A helical minibinder against a bacterial nucleoside deaminase

The starting design is a 68-residue minibinder that lays two helices against its target, a bacterial nucleoside deaminase.

Target sequence: MHENDLKFIRIAIDIARRARDKGNHPFGSLLVDEAGNVLLEAENTVTTDRDCTGHAETNLMRLASQKYDRDVLAQCTLYTSTEPCPMCSGAIFWGNVRRVVFGLSQERLYAMIGEADEDVFLLPCRTVFRDVRKPIEVVGPVLEDEAGMVHDGFWV

Starting binder sequence: DLEAEKIFLTARLAELERQMKRTTRRLANVDPDDEEERERIMKRFKLVSRKQTNVAERLEKTREALAQ

This is the structural model for those sequences.
Amino acid sequence: MHENDLKFIRIAIDIARRARDKGNHPFGSLLVDEAGNVLLEAENTVTTDRDCTGHAETNLMRLASQKYDRDVLAQCTLYTSTEPCPMCSGAIFWGNVRRVVFGLSQERLYAMIGEADEDVFLLPCRTVFRDVRKPIEVVGPVLEDEAGMVHDGFWV
Amino acid sequence: DLEAEKIFLTARLAELERQMKRTTRRLANVDPDDEEERERIMKRFKLVSRKQTNVAERLEKTREALAQ
């Protein structure tokens, strides 16, 4: 685990708080280069944009792939407040990002949401990336209790 | 802070209202002989209904606090 991973996960959590304050789901992500520069940030926009694909990581990768070459993205780390769902994991793969750091696990997220909810898409991102031909390093959970706090009172 | 709470609760309530409409429609259309599916839909109906009540109560309290 890189020394700055805690710092950047806290930034992702702050972004998630901003998404929640706007009425979106509480998810945030950012892209950081090798030198530690924040290149892009993205929020969940599912509610405000009425966009079922408007997850923080998918929004981030759409913008990043429009702006940066694949070789640049291969040297970046994606930090996200909650473990990417299978859709977002696919976006990360296609964007050529090779390192992902997440705060809150899918397992803890769905425990908060409730098992009776039909919108449960639980498939760990490590499972999605297991058999790909270009390795993607996954670090997480990181600061999981802190990352979970942004969800307090949201799903109940 | 209270304004942000109001915004998030308002959006959340609208989302739950859409979930309730969808769940009610599914219950009306379930095969009457498929008791497993009916039970799954009933569990979801109860969950969404409980959440809807909770969010509506919290939104009312937030509106009262803003109005004082």

The binder's first helix runs past target Arg20 to His25, contacts target Phe154 and Trp155, and reaches the acidic pair Glu118 and Asp119. The second lies along the target's Ile113 to Glu118 stretch and its C-terminal tail, Gly153 to Val156. All structures and binding outcomes here are computed predictions, not measurements. Each mutant is made from the running best, initially this design, and the residues changed are always the binder's.

The first mutant changes Phe8 to Trp and Arg22 to Leu, both on the first helix. Phe8 rests against target Arg20 and Phe154, and Arg22 forms salt bridges with target Glu118 and Asp119. With the running best as the baseline, the pair sharply lowers predicted affinity. No reliable pose emerges. The larger ring, the lost charge or both could be responsible.

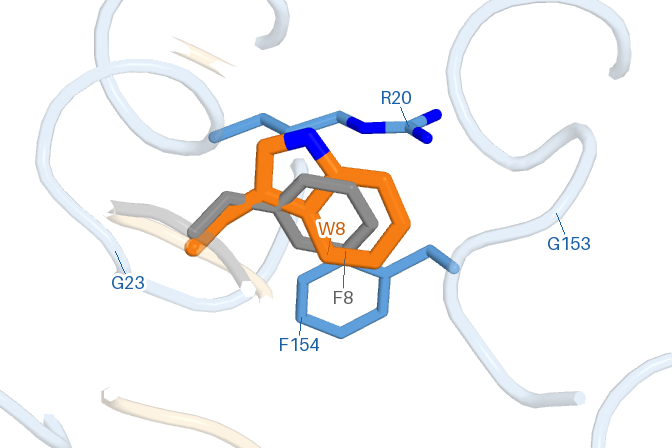
Phe8 to Trp near target Arg20, Gly23, Gly153 and Phe154, with the old side chain gray, the new one orange and target residues blue. Each close-up shows one of several predicted models, with close polar atoms joined by dashes; some don't hold up in repeat predictions, and the text doesn't count them.

Next come Lys6 to Glu on the first helix and Glu57 to Lys on the second, neither original residue having a steady target contact. These changes, placed in the running best, shift predicted binding very unfavorably. The model cannot place the binder with confidence, and the contacts do not explain why.

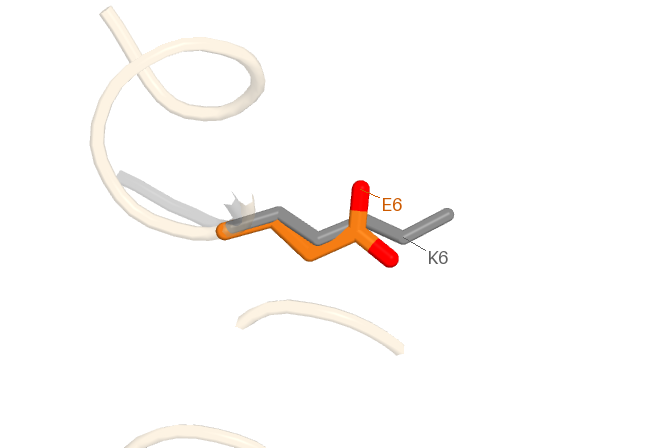
Lys6 to Glu, overlaid on the earlier pose, with no target residue close enough to draw.

Phe8 to His, on its own, alters the ring that lies against target Arg20 and Phe154. The binder bearing it is predicted to underperform the running best. Its pose is uncertain. A smaller, more polar ring is probably a poorer partner for the phenyl group and the aliphatic stem of the arginine.

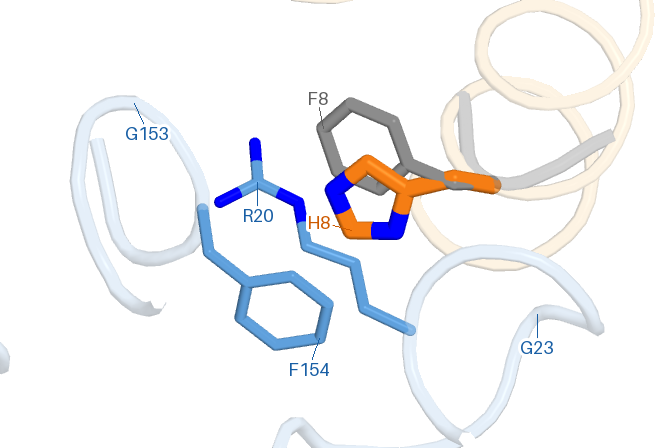
Phe8 to His, overlaid on the earlier pose, near target Arg20, Gly23, Gly153 and Phe154.

Ala4 to Pro falls near the start of the first helix, where the alanine touches target Asp21. With proline in place, the binder is expected to outbind the running best, and the change is kept. Pro4 still touches Asp21, while binder Arg22 loses its bridge to target Asp119. Proline is often tolerated in a helix's first turn and may steady this end, though no new contact accounts for the gain.

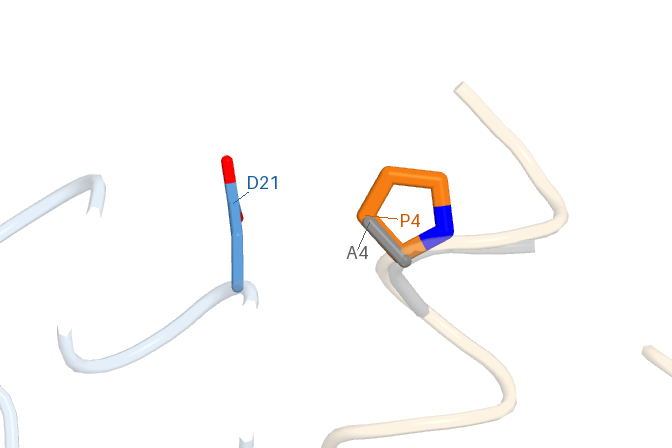
Ala4 to Pro beside target Asp21.

Arg26 to Lys is paired with Leu47 to Arg. Arg26, on the first helix, bridges to target Glu118, and Leu47, on the second, sits against target Ala116. Relative to the running best, predicted affinity falls steeply. There is no dependable pose. Arginine may be a poor substitute in a nonpolar contact, but the two effects cannot be separated.

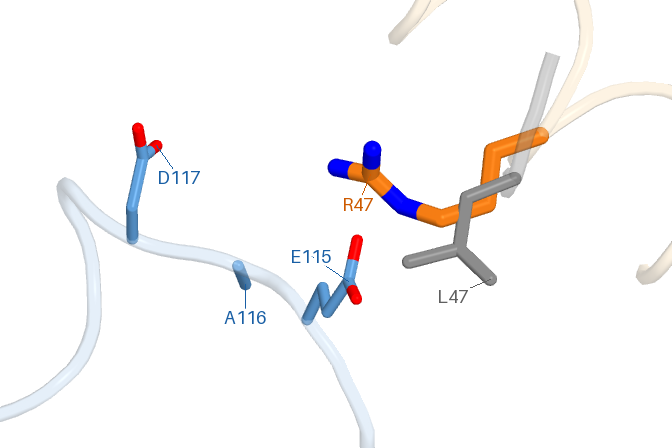
Leu47 to Arg near target Glu115, Ala116 and Asp117.

Phe8 to Met returns to the contact with target Arg20 and Phe154. Placed in the running best, it shifts predicted binding favorably and is carried forward with Pro4. Met8 keeps both partners. I suspect that a flexible, unbranched, nonpolar chain settles between them more comfortably than a rigid ring.

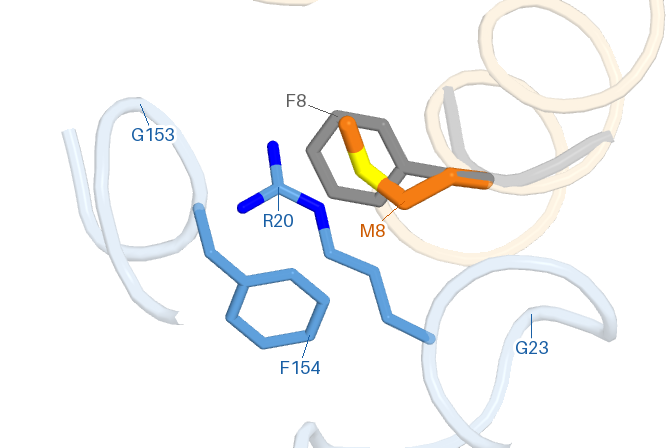
Phe8 to Met near target Arg20, Gly23, Gly153 and Phe154.

The next mutant combines Met8 to Phe, at that same contact, with Lys51 to Met. Lys51, on the second helix, hydrogen-bonds to the backbone of target Ile113 and Trp155 and lies against Trp155 and Val156. This binder is predicted to underperform the running best by a wide margin. It has no convincing pose, yet differs from the earlier Pro4 design only at position 51. That implicates the loss of lysine's amino group, whose hydrogen bonds methionine cannot reproduce.

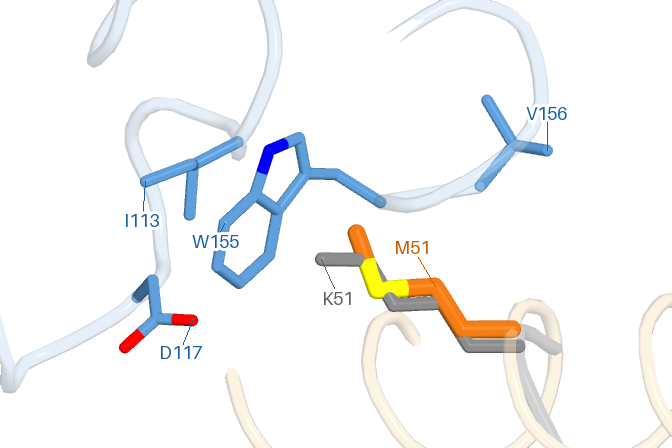
Lys51 to Met, overlaid on the earlier pose, near target Ile113, Asp117, Trp155 and Val156.

Arg58 to Ser shortens a second-helix residue that hydrogen-bonds to the backbone of target Gly153 while sitting near the like-charged target Arg20. With serine in place, the modelled binder falls far behind the running best. Ser58 has no steady target contact, although binder Glu5 gains a salt bridge to Arg20. The backbone hydrogen bond seems to be worth more than relief from the nearby positive charge.

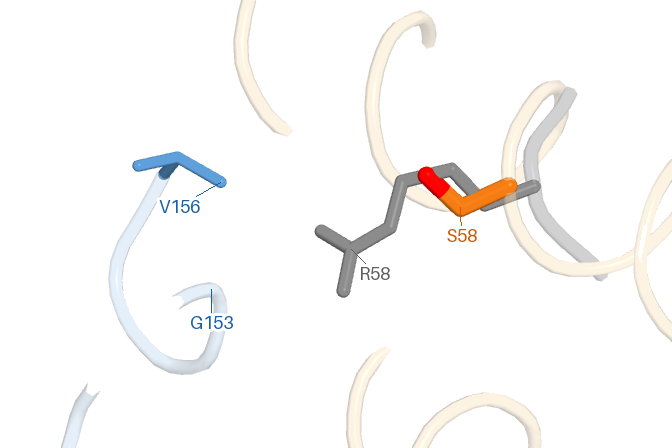
Arg58 to Ser near target Gly153 and Val156.

Glu15 to Asn alters a first-helix residue that leans on target His25 and hydrogen-bonds to it. Against the running best, it greatly lowers predicted affinity. The pose becomes unreliable. Asparagine is shorter and neutral, so it may lack the reach or the charge to hold the histidine.

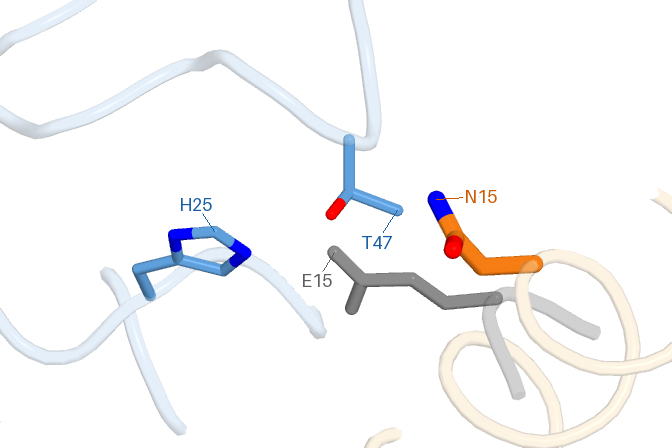
Glu15 to Asn near target His25 and Thr47.

Pro4 to Glu and Arg58 to Glu are made together, at the contacts with target Asp21 and the Gly153 backbone respectively. Introduced into the running best, they move predicted binding strongly in the unfavorable direction. No pose is well defined. Glutamate cannot donate arginine's hydrogen bond, and at position 4 it brings one acid near another, so either change could contribute.

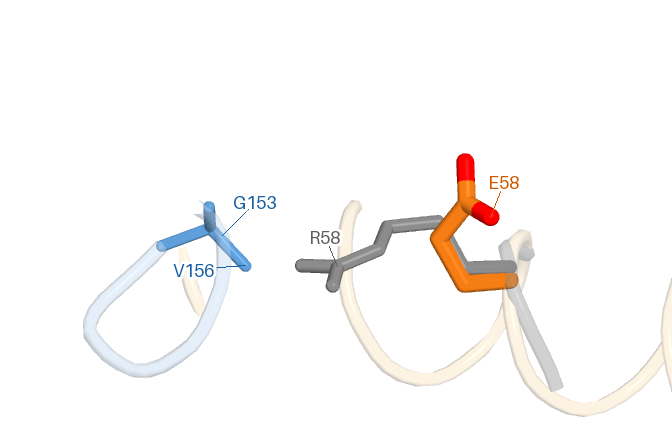
Arg58 to Glu near target Gly153 and Val156.

Leu47 to Trp enlarges the side chain resting on target Ala116. The binder bearing it is predicted to underperform the running best. Trp47 touches both Ala116 and Asp117, but binder Glu15 no longer packs against target His25, and binder Lys51 loses its hydrogen bond to target Ile113. The bulky indole seems to gain local contact by unsettling other parts of the interface.

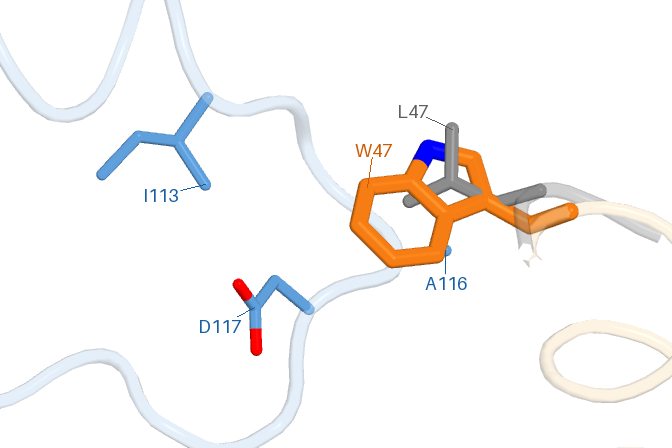
Leu47 to Trp near target Ile113, Ala116 and Asp117.

Gln19 to Lys on the first helix comes with Gln52 to Leu on the second. Neither glutamine holds a steady contact with the target. With both changes in place, the binder is expected to outbind the running best, and both are retained. Lys19 forms salt bridges with target Asp117 and Asp119, while binder Arg44 gives up a bridge to Asp117. Leu52 has no steady target contact. Charge pairing with the acidic loop is an attractive explanation, but leucine could also stabilize its helix, and neither change is tested alone.

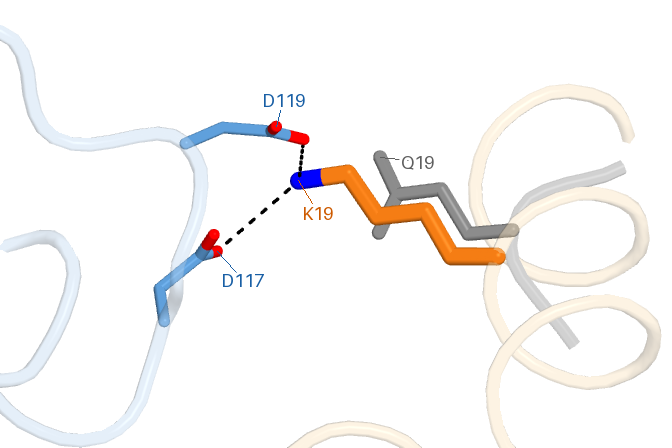
Gln19 to Lys near target Asp117 and Asp119.

Met8 to Leu puts a branched side chain at the contact with target Arg20 and Phe154. Compared with the running best, predicted affinity drops sharply. Leu8 touches the same residues, so the contacts alone do not explain the loss. Methionine's reach and flexibility may matter here, beyond simple hydrophobicity.

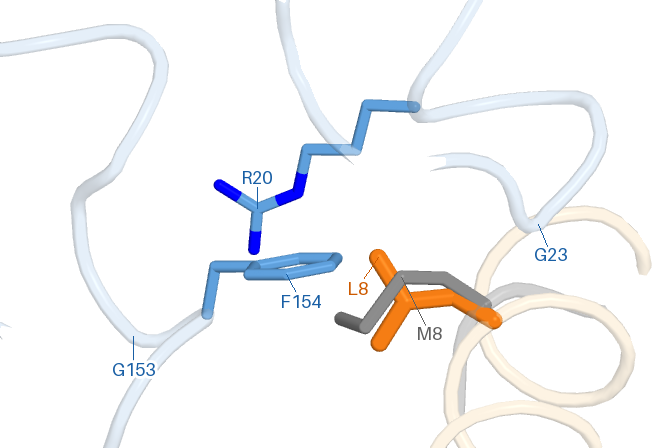
Met8 to Leu near target Arg20, Gly23, Gly153 and Phe154.

Arg26 to Ser replaces a salt-bridge partner of target Glu118. In the running best, it shifts computed binding favorably, and it is carried forward. Ser26 makes no steady target contact, so the gain has no obvious structural cause. The bridge may simply be dispensable, since binder Arg22 and Arg44 also pair with Glu118.

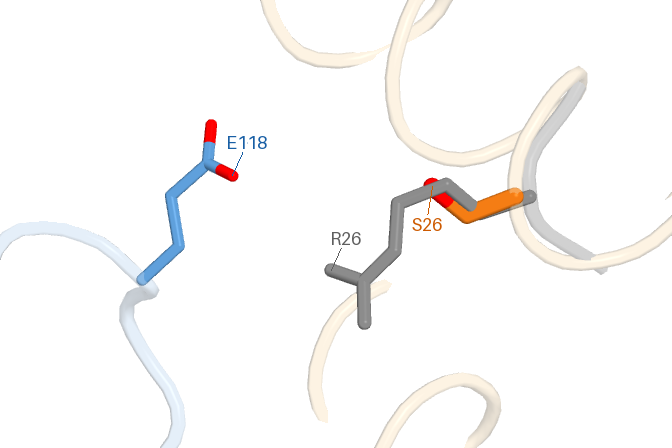
Arg26 to Ser near target Glu118.

Pro4 to Phe puts an aromatic ring at the contact with target Asp21. The binder bearing it is predicted to fall well short of the running best. Phe4 only grazes target Asp21, Lys22 and Gly23. Binder Ile7 loses target Lys22 and Met8 loses both its partners, while binder Arg12 and Val55 pick up target Val156. The ring apparently pushes this end of the helix out of its seat.

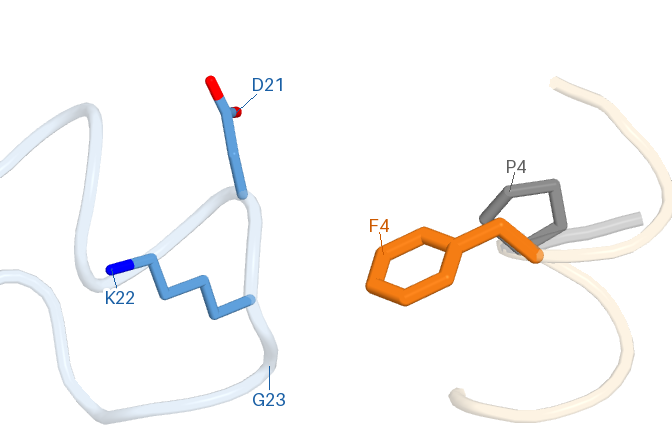
Pro4 to Phe near target Asp21, Lys22 and Gly23, with the old binder overlaid on the new pose.

Pro4 to Val tries a smaller nonpolar residue against target Asp21. With valine in place, the binder is expected to bind far more weakly than the running best. The model settles on no trustworthy pose. Valine is close to proline in size, which suggests that shape or backbone preference also counts.

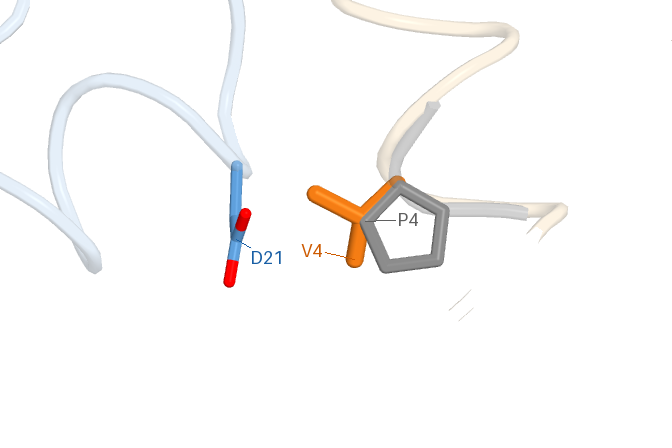
Pro4 to Val, overlaid on the earlier pose, beside target Asp21.

Pro4 to Ile alters the same contact with target Asp21. Taking the running best as the baseline, it lowers predicted affinity greatly. Again the placement is uncertain. Isoleucine, like valine, branches next to the backbone, and may fit poorly where alanine and proline are accommodated.

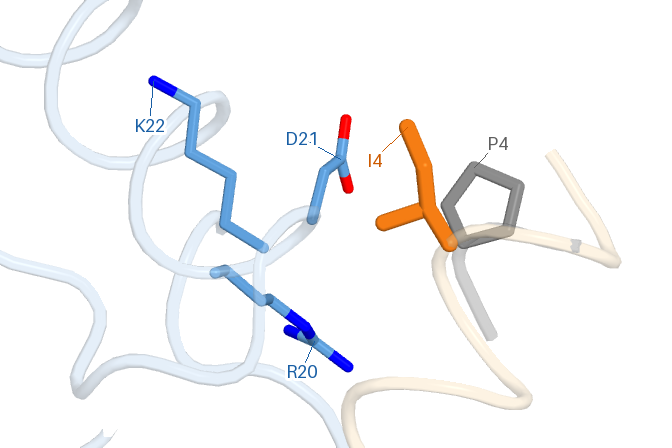
Pro4 to Ile, overlaid on the earlier pose, near target Arg20, Asp21 and Lys22.

Met8 to Lys is combined with Lys43 to Asn. Met8 lies against target Arg20 and Phe154, whereas Lys43, on the second helix, only brushes target Ala116. Placed in the running best, the pair shifts predicted binding very unfavorably. No credible pose results. A positive charge beside Arg20 is a plausible cause, although a contribution from Asn43 cannot be excluded.

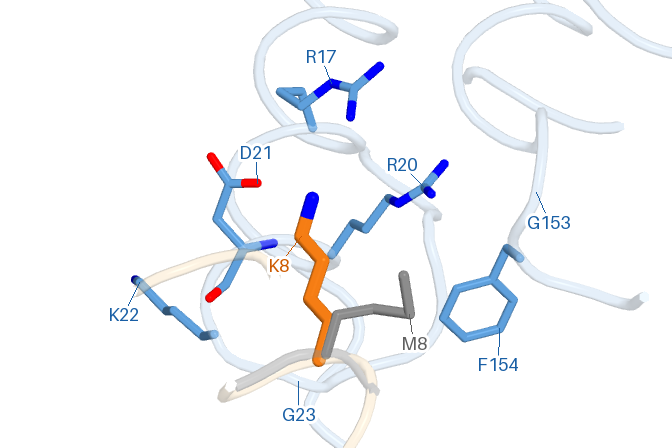
Met8 to Lys, overlaid on the earlier pose, near target Arg17, Arg20 to Gly23, Gly153 and Phe154.

The best design overall carries Ala4 to Pro, Phe8 to Met, Gln19 to Lys, Arg26 to Ser and Gln52 to Leu. It is predicted to bind far better than the start, with a confidently modelled interface.

Final binder sequence: DLEPEKIMLTARLAELERKMKRTTRSLANVDPDDEEERERIMKRFKLVSRKLTNVAERLEKTREALAQ

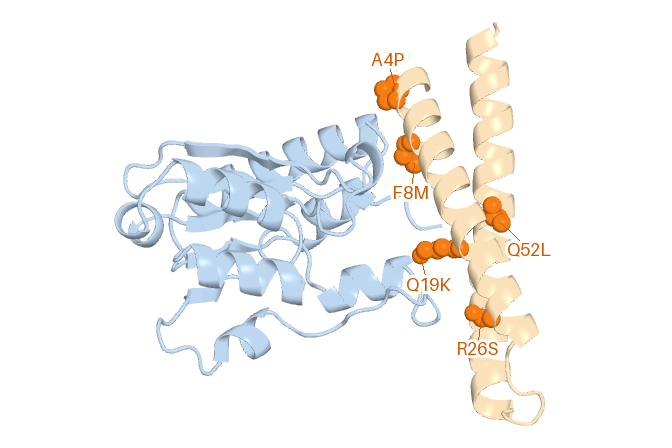
The final complex, with the target pale blue, the binder pale orange and the side chains that differ from the start as orange spheres.

Against this target, the predictions favor a closely fitted first helix, with proline at binder position 4 beside target Asp21 and flexible, nonpolar methionine at 8 against target Arg20 and Phe154. Binder Ile7, Ala11 and Arg12 complete that face but are never varied. The predictions also favor long polar side chains that reach specific partners: Glu15 to target His25, Lys51 to the backbone of target Ile113 and Trp155, and Arg58 to that of Gly153. At the target's acidic loop, the preferred arrangement has binder Lys19 (introduced alongside Leu52), Arg22 and Arg44 supplying positive charge, with a moderately sized leucine at 47 and no need for arginine at 26. The things to avoid are bulky or beta-branched residues at 4, rings or leucine in place of Met8, tryptophan at 47, and substitutions that give up the hydrogen bonds from 15, 51 and 58.